Editing a nanobody against a DUF1877 domain-containing protein

The target is a DUF1877 domain-containing protein, or possibly one domain of it. Its site combines aromatic and aliphatic side chains with acidic residues and exposed loop backbone.

Target sequence: MGNLYDYYAAADDAQALGIFEDGRVDDRFGTVGLKGVDPFALLGAIEAALTGVPEEQVEAAPRFCELLSDPHHEGHWLVSLTDTLRDALALAGSSRLEEAASAWTLTEDGAGHDAELIADFLERLADLARDAGQCGLYCGISL

Starting binder, a 113-residue nanobody (VHH): QVQLQESGGGLVQPGGSLRLSCAASGTSSMRYFLGWYRQAPGKERELVASIISLRNLYYAESVEGRFTISRDNVKNTLYLQMNSLKPEDTAMYYCRDKRHGSWGQGTQVTVSS

Structure prediction before any mutation:
């Protein structure tokens, strides 16, 4: 079984957890999925590229991939995304997202991945961010 | 494909310390979704400690405060520092890269007088 990463919006952490614990990752805004690439490997670099903030500083932010679910449920976790990333994605044009995806594939974490597939994912995540407005973004992890 | 190799096990007296190492070979960096497990004879393999992400660590209640999981990105190595060892810590210890489903071969830890 392949690793699955499902992104969705929720009004707050409590709602996000409720959706996650019920096994439903689809609510008002739908779900954006990505196989085989986890948020820790990808989203720090993407936020850094879109904002100009160094990746190490992005990854140090409290909300960057903050674990919200019970850590005992191995391979089945819920993490938050930063509001900064949500807002940056919502404002990004397609060329910015394509450039960020391509740059990521040149890193150690991105090596061997298809830049077009990553760019397509980023476009879908950006659409979710635009639709979500001020709602938080979250990633359900299934290893 | 990731290959994992544990080392650092041995025989130690109660109250002693050991540091287990897990070296990865292959193309992937050992950064997150990593764990140490142990299996005593006749028992199921249990999670001892894990790194879910850089800031999200987990410890089984039985080892909390005594064991510390860590990693070294440069050496691509996962560690388990085990202090204040007790006879009930005796087990074969395995590392795992949960992202790839990979296991190491195991290293034996025996705590006995």
């Amino acid at each position: 079984m392949g690793n699955l990463y499902d992104y969705y919006a929720a009004a707050d952490d409590a709602q996000a957890l409720g959706i996650f614990e019920d096994g439903r990752v689809d609510d008002r805004f739908g779900t954006v999925g990505l196989k085989g690439v986890d948020p820790f490997a990808l989203l720090g670099a993407i936020e850094a590229a879109l904002t100009g903030v160094p990746e190490e500083q992005v990854e140090a932010a409290p909300r960057f991939c903050e674990l919200l679910s019970d850590p005992h449920h191995e391979g089945h976790w819920l993490v938050s995304l930063t509001d900064t990333l949500r807002d940056a994605l919502a404002l990004a044009g397609s060329s910015r997202l394509e450039e960020a995806a391509s740059a990521w594939t040149l890193t150690e974490d991105g090596a061997g991945h298809d830049a077009e597939l990553i760019a397509d994912f980023l476009e879908r995540l950006a659409d979710l961010a635009r639709d979500a407005g001020q709602c938080g973004l979250y990633c359900g992890i299934s290893l | 494909q990731v290959q994992l190799q544990e080392s650092g096990g041995g025989l130690v007296q109660p109250g002693g310390s050991l540091r287990l190492s897990c070296a990865a070979s292959g193309t992937s960096s050992m950064r997150y979704f990593l764990g140490w497990y142990r299996q005593a004879p006749g028992k199921e393999r249990e999670l001892v400690a894990s790194i879910i992400s850089l800031r999200n660590l987990y410890y089984a209640e039985s080892v909390e405060g005594r064991f510390t999981i860590s990693r070294d990105n440069v050496k691509n190595t996962l560690y388990l520092q085990m202090n204040s060892l007790k006879p009930e810590d005796t087990a074969m210890y395995y590392c795992r890269d949960k992202r790839h489903g990979s296991w190491g071969q195991g290293t034996q830890v025996t705590v006995s007088s």

Numbering runs sequentially along each chain and follows no antibody scheme. The structures and the effect of every edit are inferred by computation, not measured.

At the start, binder Y32 and F33 in CDR1 sit against target D38 and F40, while binder R31 forms a salt bridge with target D109. CDR2 touches target F40, W77 and the stretch from A61 to H72. Binder R99 in CDR3 pairs with target D38, and framework residues Y37 and L47 meet target E74. This design is the first lead.

Step 1. When introduced into CDR1, F33->W has little predicted effect on binding. Tryptophan keeps the phenylalanine's contacts with target D38, F40, W77, I141 and L143, and also reaches target Y5. Binder R99 loses its backbone hydrogen bond to target N3 and gains a salt bridge with target D109. The patch appears to accept a larger ring without rewarding it, so F33 stays.

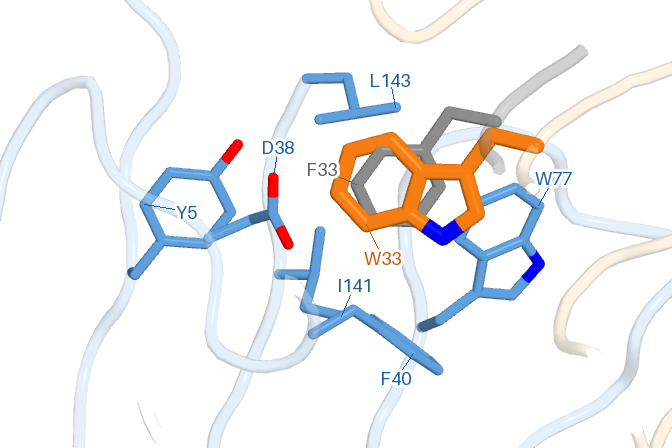
Binder edit F33->W, with the old side chain in gray, the new one in orange, and target Y5, D38, F40, W77, I141 and L143 in blue. Each close-up shows one of several predicted models, with close polar atoms joined by dashes; the text follows the consensus of the predictions, so the two can differ.

Step 2. The call for I52->E in CDR2 is that predicted binding is sharply down. Isoleucine rests against target P71 and W77, and a carboxylate would probably pay heavily for shedding water beside these largely nonpolar rings. The variant cannot be placed reliably on the target, so there are no new contacts to check that inference against. The edit is dropped.

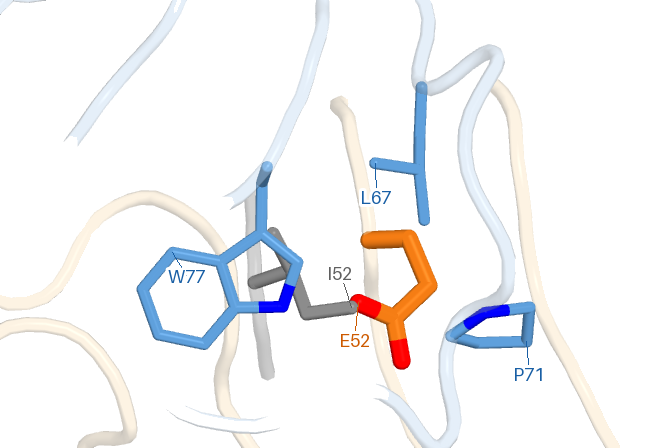
Binder edit I52->E, shown with target L67, P71 and W77.

Step 3. The model suggests that S29->A in CDR1 leaves affinity about where it was. Serine has no consistent contact with the target, and alanine only grazes target E108 and D109. The position seems peripheral, with little depending on its hydroxyl. The starting design remains the current lead.

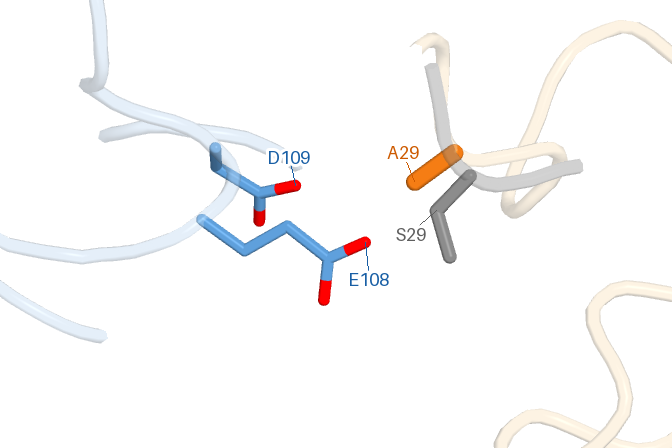
Binder edit S29->A, shown with target E108 and D109.

Step 4. In the prediction, K98->F in CDR3 renders the binder stickier toward the target. Lysine only brushes target E74, W77 and L143, whereas phenylalanine settles against E74 and W77. A rigid ring plausibly covers this surface better than a flexible charged chain, even with an acid nearby. Binder R55 loses its hydrogen bond to the backbone of target P62, but the variant comes out ahead and becomes the current lead.

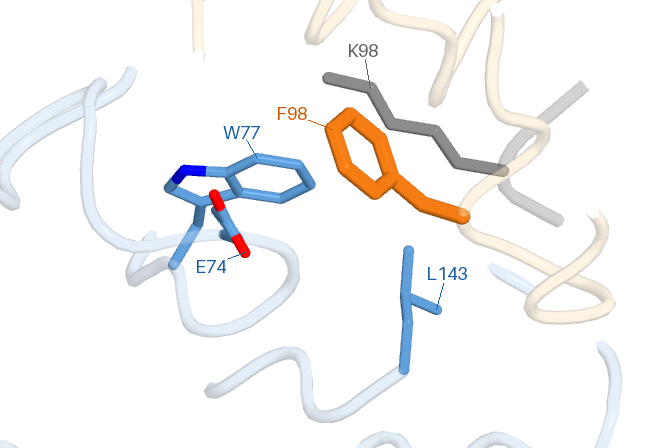
Binder edit K98->F, shown with target E74, W77 and L143.

Step 5. Variant R99->L, in CDR3, gives a predicted affinity loss. Leucine keeps the backbone hydrogen bond to target N3 and touches target D38, but cannot form arginine's salt bridge. The binder shifts, and its Y32 and F33 lose contact with target D38. New interactions, including a salt bridge from binder R31 to target E59, apparently do not compensate. R99 stays.

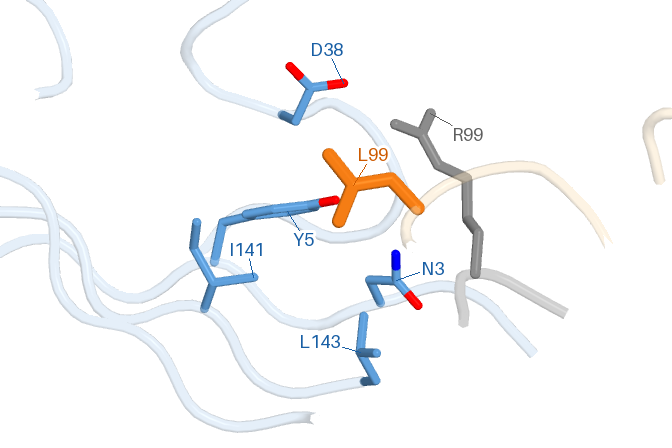
Binder edit R99->L, shown with target N3, Y5, D38, I141 and L143.

Step 6. Introduced into CDR2, N56->A has essentially no effect on modelled binding. Both side chains lie against target L67, which binder I52 also reaches in the variant. The asparagine's amide therefore seems dispensable here. With no clear gain, the current lead keeps N56.

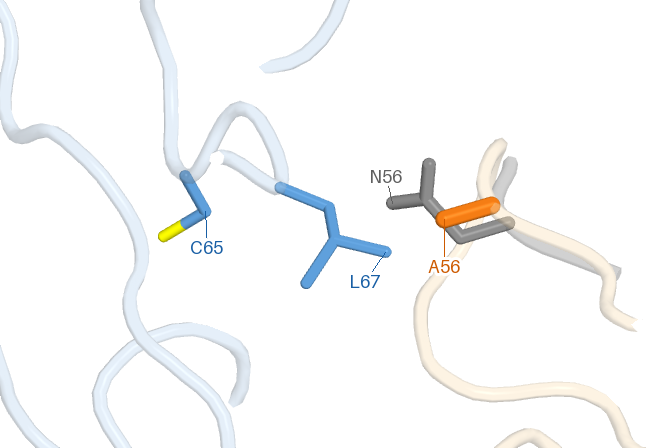
Binder edit N56->A, shown with target C65 and L67.

Step 7. For R99->K, the computed call is that binding is about flat. Lysine preserves both the salt bridge with target D38 and the backbone hydrogen bond to target N3, and binder I52 again picks up target L67. Set beside the leucine result, this suggests that positive charge matters more than arginine's particular shape. The current lead is unchanged.

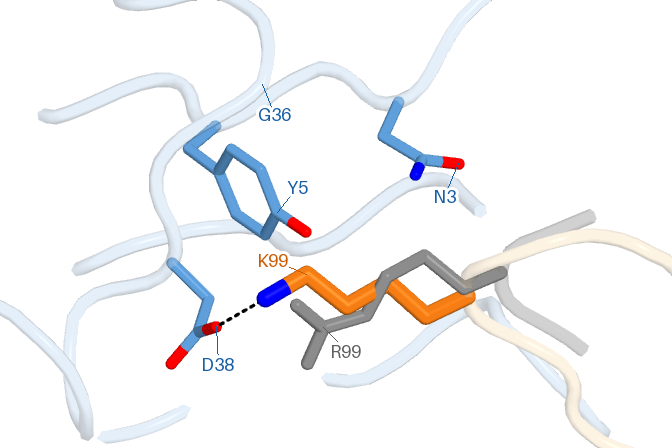
Binder edit R99->K, shown with target N3, Y5, G36 and D38.

Step 8. The model suggests that I52->L leaves affinity lower than before. Leucine keeps target W77 but exchanges target P71 for L67. Binder N56 gains hydrogen bonds to the backbone of target C65 and L67, while binder Y32 lets go of target D38 and binder R55 loses its bond to target A61. Moving the side chain's branch point may disturb how the neighbouring loops sit. I52 is retained.

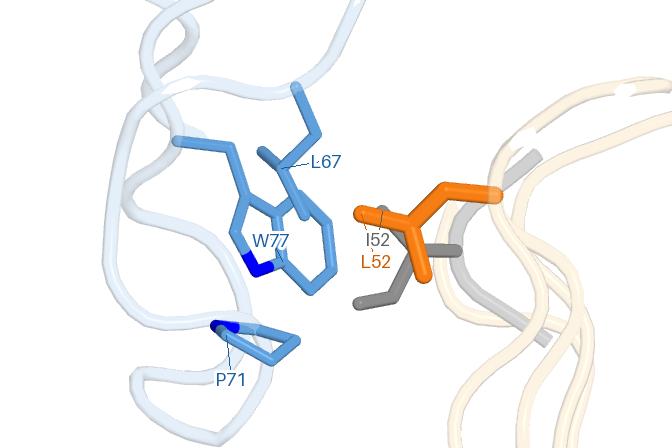
Binder edit I52->L, shown with target L67, P71 and W77.

Step 9. As modelled, Y58->N in CDR2 makes the binder hold the target more tightly. Tyrosine lies against target P71 and H72, and the smaller asparagine touches only P71. Binder R31 switches its salt bridge from target D109 to E59, binder I52 trades target P71 for L67, and binder Y32 regains a hydrogen bond to the backbone of target A41. Binder Y37 loses its packing against target E74. Removing bulk may let the whole interface settle better. This variant, carrying K98->F and Y58->N, becomes the current lead.

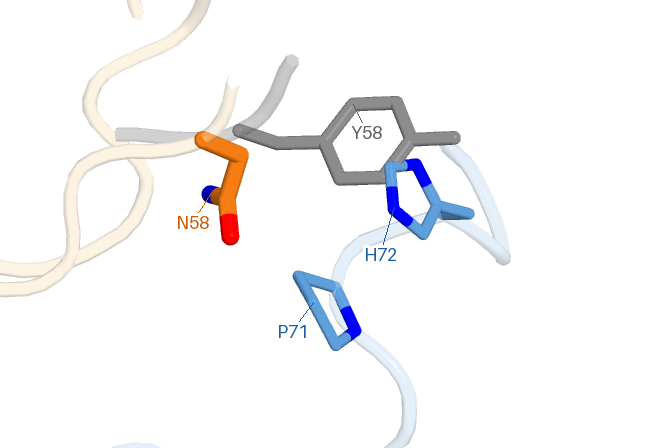
Binder edit Y58->N, shown with target P71 and H72.

Step 10. Variant F33->H gives a large predicted affinity loss. Histidine forms a hydrogen bond to target D38 and still touches target W77 and L143, but gives up target F40 and I141. Binder Y32 loses its own bond to target D38, and binder L54 leaves target E59 and F64. Since tryptophan is tolerated in step 1, the likely problem is a smaller, more polar ring in a hydrophobic patch. F33 stays.

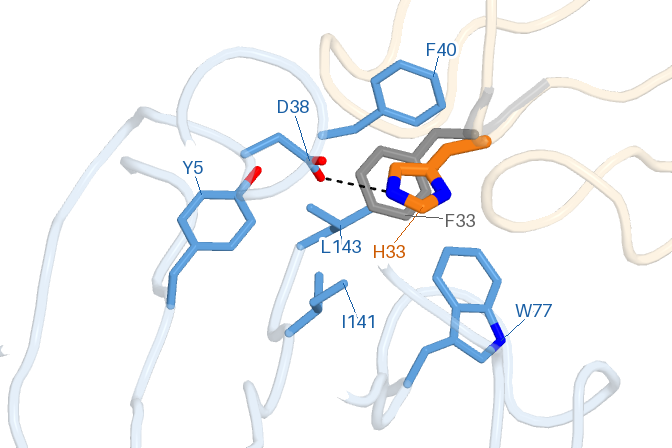
Binder edit F33->H, shown with target Y5, D38, F40, W77, I141 and L143.

Step 11. When introduced into the current lead, which now carries N58, R99->L is predicted to impair binding severely. The salt bridge with target D38 again gives way to simple contact, and binder Y32 loses its hydrogen bonds to target D38 and A41. The charge pair may help hold CDR1 in place as well as CDR3. The edit is dropped.

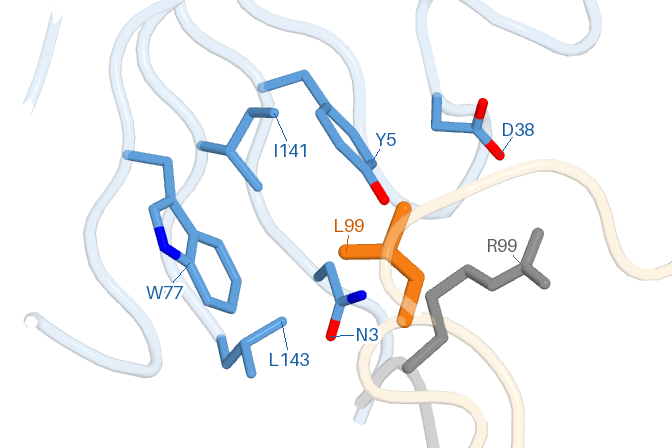
Binder edit R99->L, shown with target N3, Y5, D38, W77, I141 and L143.

Step 12. The call for R99->W is that predicted binding is far down. Tryptophan keeps the backbone bond to target N3 and spreads across target Y5, G36, V37 and D38. The salt bridge disappears, however, along with the bonds from binder Y32 to target D38 and A41. Broader contact seems a poor substitute for charge, and R99 stays.

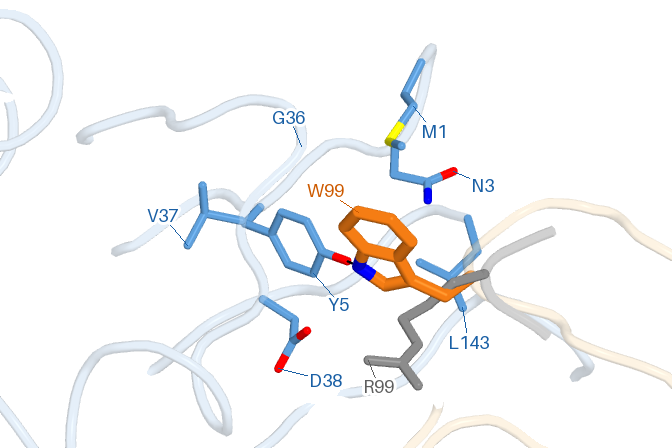
Binder edit R99->W, shown with target M1, N3, Y5, G36, V37, D38 and L143.

Step 13. The model suggests that N58->R leaves affinity much lower than before. Both residues touch target P71, so the local contact does not explain the result. Farther away, binder Y32 loses its hydrogen bond to target D38, and binder L54 leaves target F40 and F64. Taken with the tyrosine result, this may mean that a compact residue seats the binder better. N58 is kept.

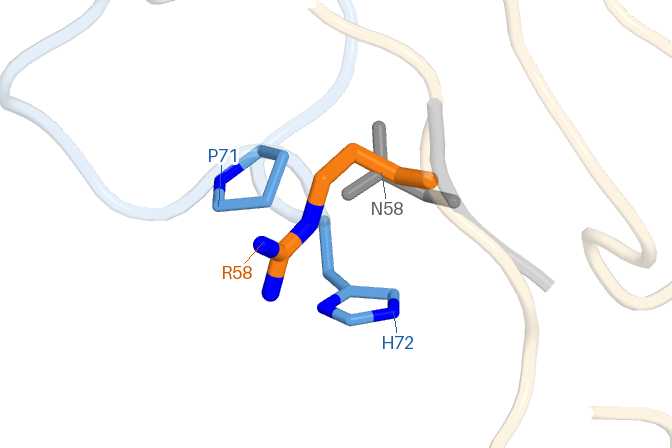
Binder edit N58->R, shown with target P71 and H72.

Step 14. In the prediction, R99->F renders the binder far less sticky toward the target. Phenylalanine retains only the backbone hydrogen bond to target N3, with nothing replacing the salt bridge. Binder Y32 comes away from target D38, and binder R31 swings from target E59 back to D109. As with leucine and tryptophan, the missing charge is the likely cause. The current lead stands.

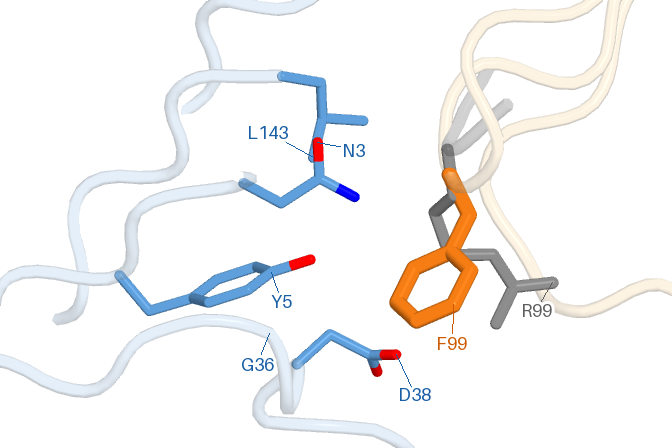
Binder edit R99->F, shown with target N3, Y5, G36, D38 and L143.

Step 15. Variant Y32->S, in CDR1, gives a large predicted affinity loss. Tyrosine lies against target D38 and F40 and forms hydrogen bonds to target D38 and the backbone of A41. Serine keeps only the F40 contact, probably because it lacks the ring's reach and surface. Binder R31 gains links to target F40 and D109, which apparently cannot make up the difference. Y32 stays.

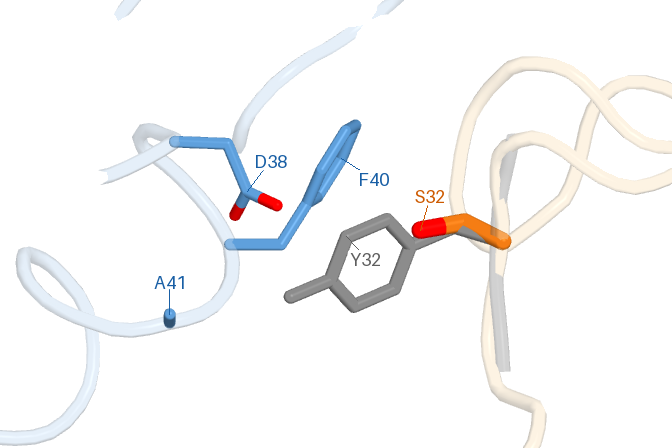
Binder edit Y32->S, shown with target D38, F40 and A41.

The best design overall is the lead from step 9, carrying K98->F and Y58->N. It is predicted to bind far better than the start, and its interface is modelled with confidence.

Final sequence: QVQLQESGGGLVQPGGSLRLSCAASGTSSMRYFLGWYRQAPGKERELVASIISLRNLNYAESVEGRFTISRDNVKNTLYLQMNSLKPEDTAMYYCRDFRHGSWGQGTQVTVSS

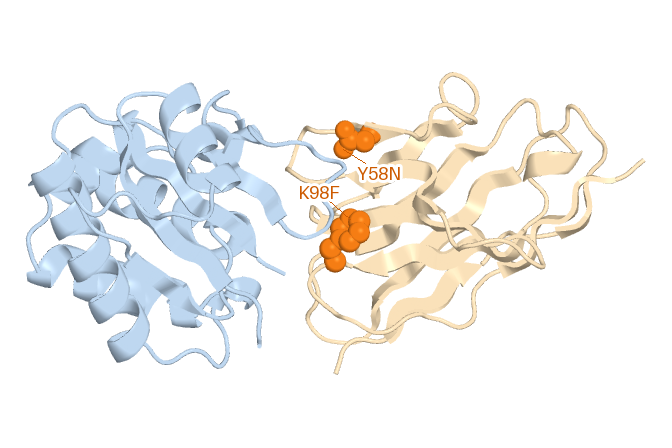
The whole final complex, with the target in pale blue, the binder in pale orange, and the changed binder side chains F98 and N58 as orange spheres.

The predictions favor a binder anchored around target D38 and the hydrophobic surface of target F40, W77, I141 and L143. Binder position 99 calls for a positive charge, either arginine or lysine, to pair with target D38. Binder position 32 favors tyrosine, which supplies both packing and hydrogen bonds, and position 33 favors a large hydrophobic ring, phenylalanine or tryptophan. Target W77 is best met by phenylalanine at binder position 98 and isoleucine at 52, while compact asparagine fares best at binder position 58, beside target P71.

In the final model, binder R31 and R96 add salt bridges with target E59 and E74 respectively, and binder L54 and R55 contact the region of target E59 and F64, though no edit tests these positions. Binder positions 29 and 56 tolerate alanine without benefit. The predictions argue against an uncharged hydrophobic residue at binder position 99, serine at 32, histidine at 33, glutamate or even leucine at 52, and arginine at 58. A recurring warning sign in designs predicted to bind more weakly is the loss of the hydrogen bond between binder Y32 and target D38.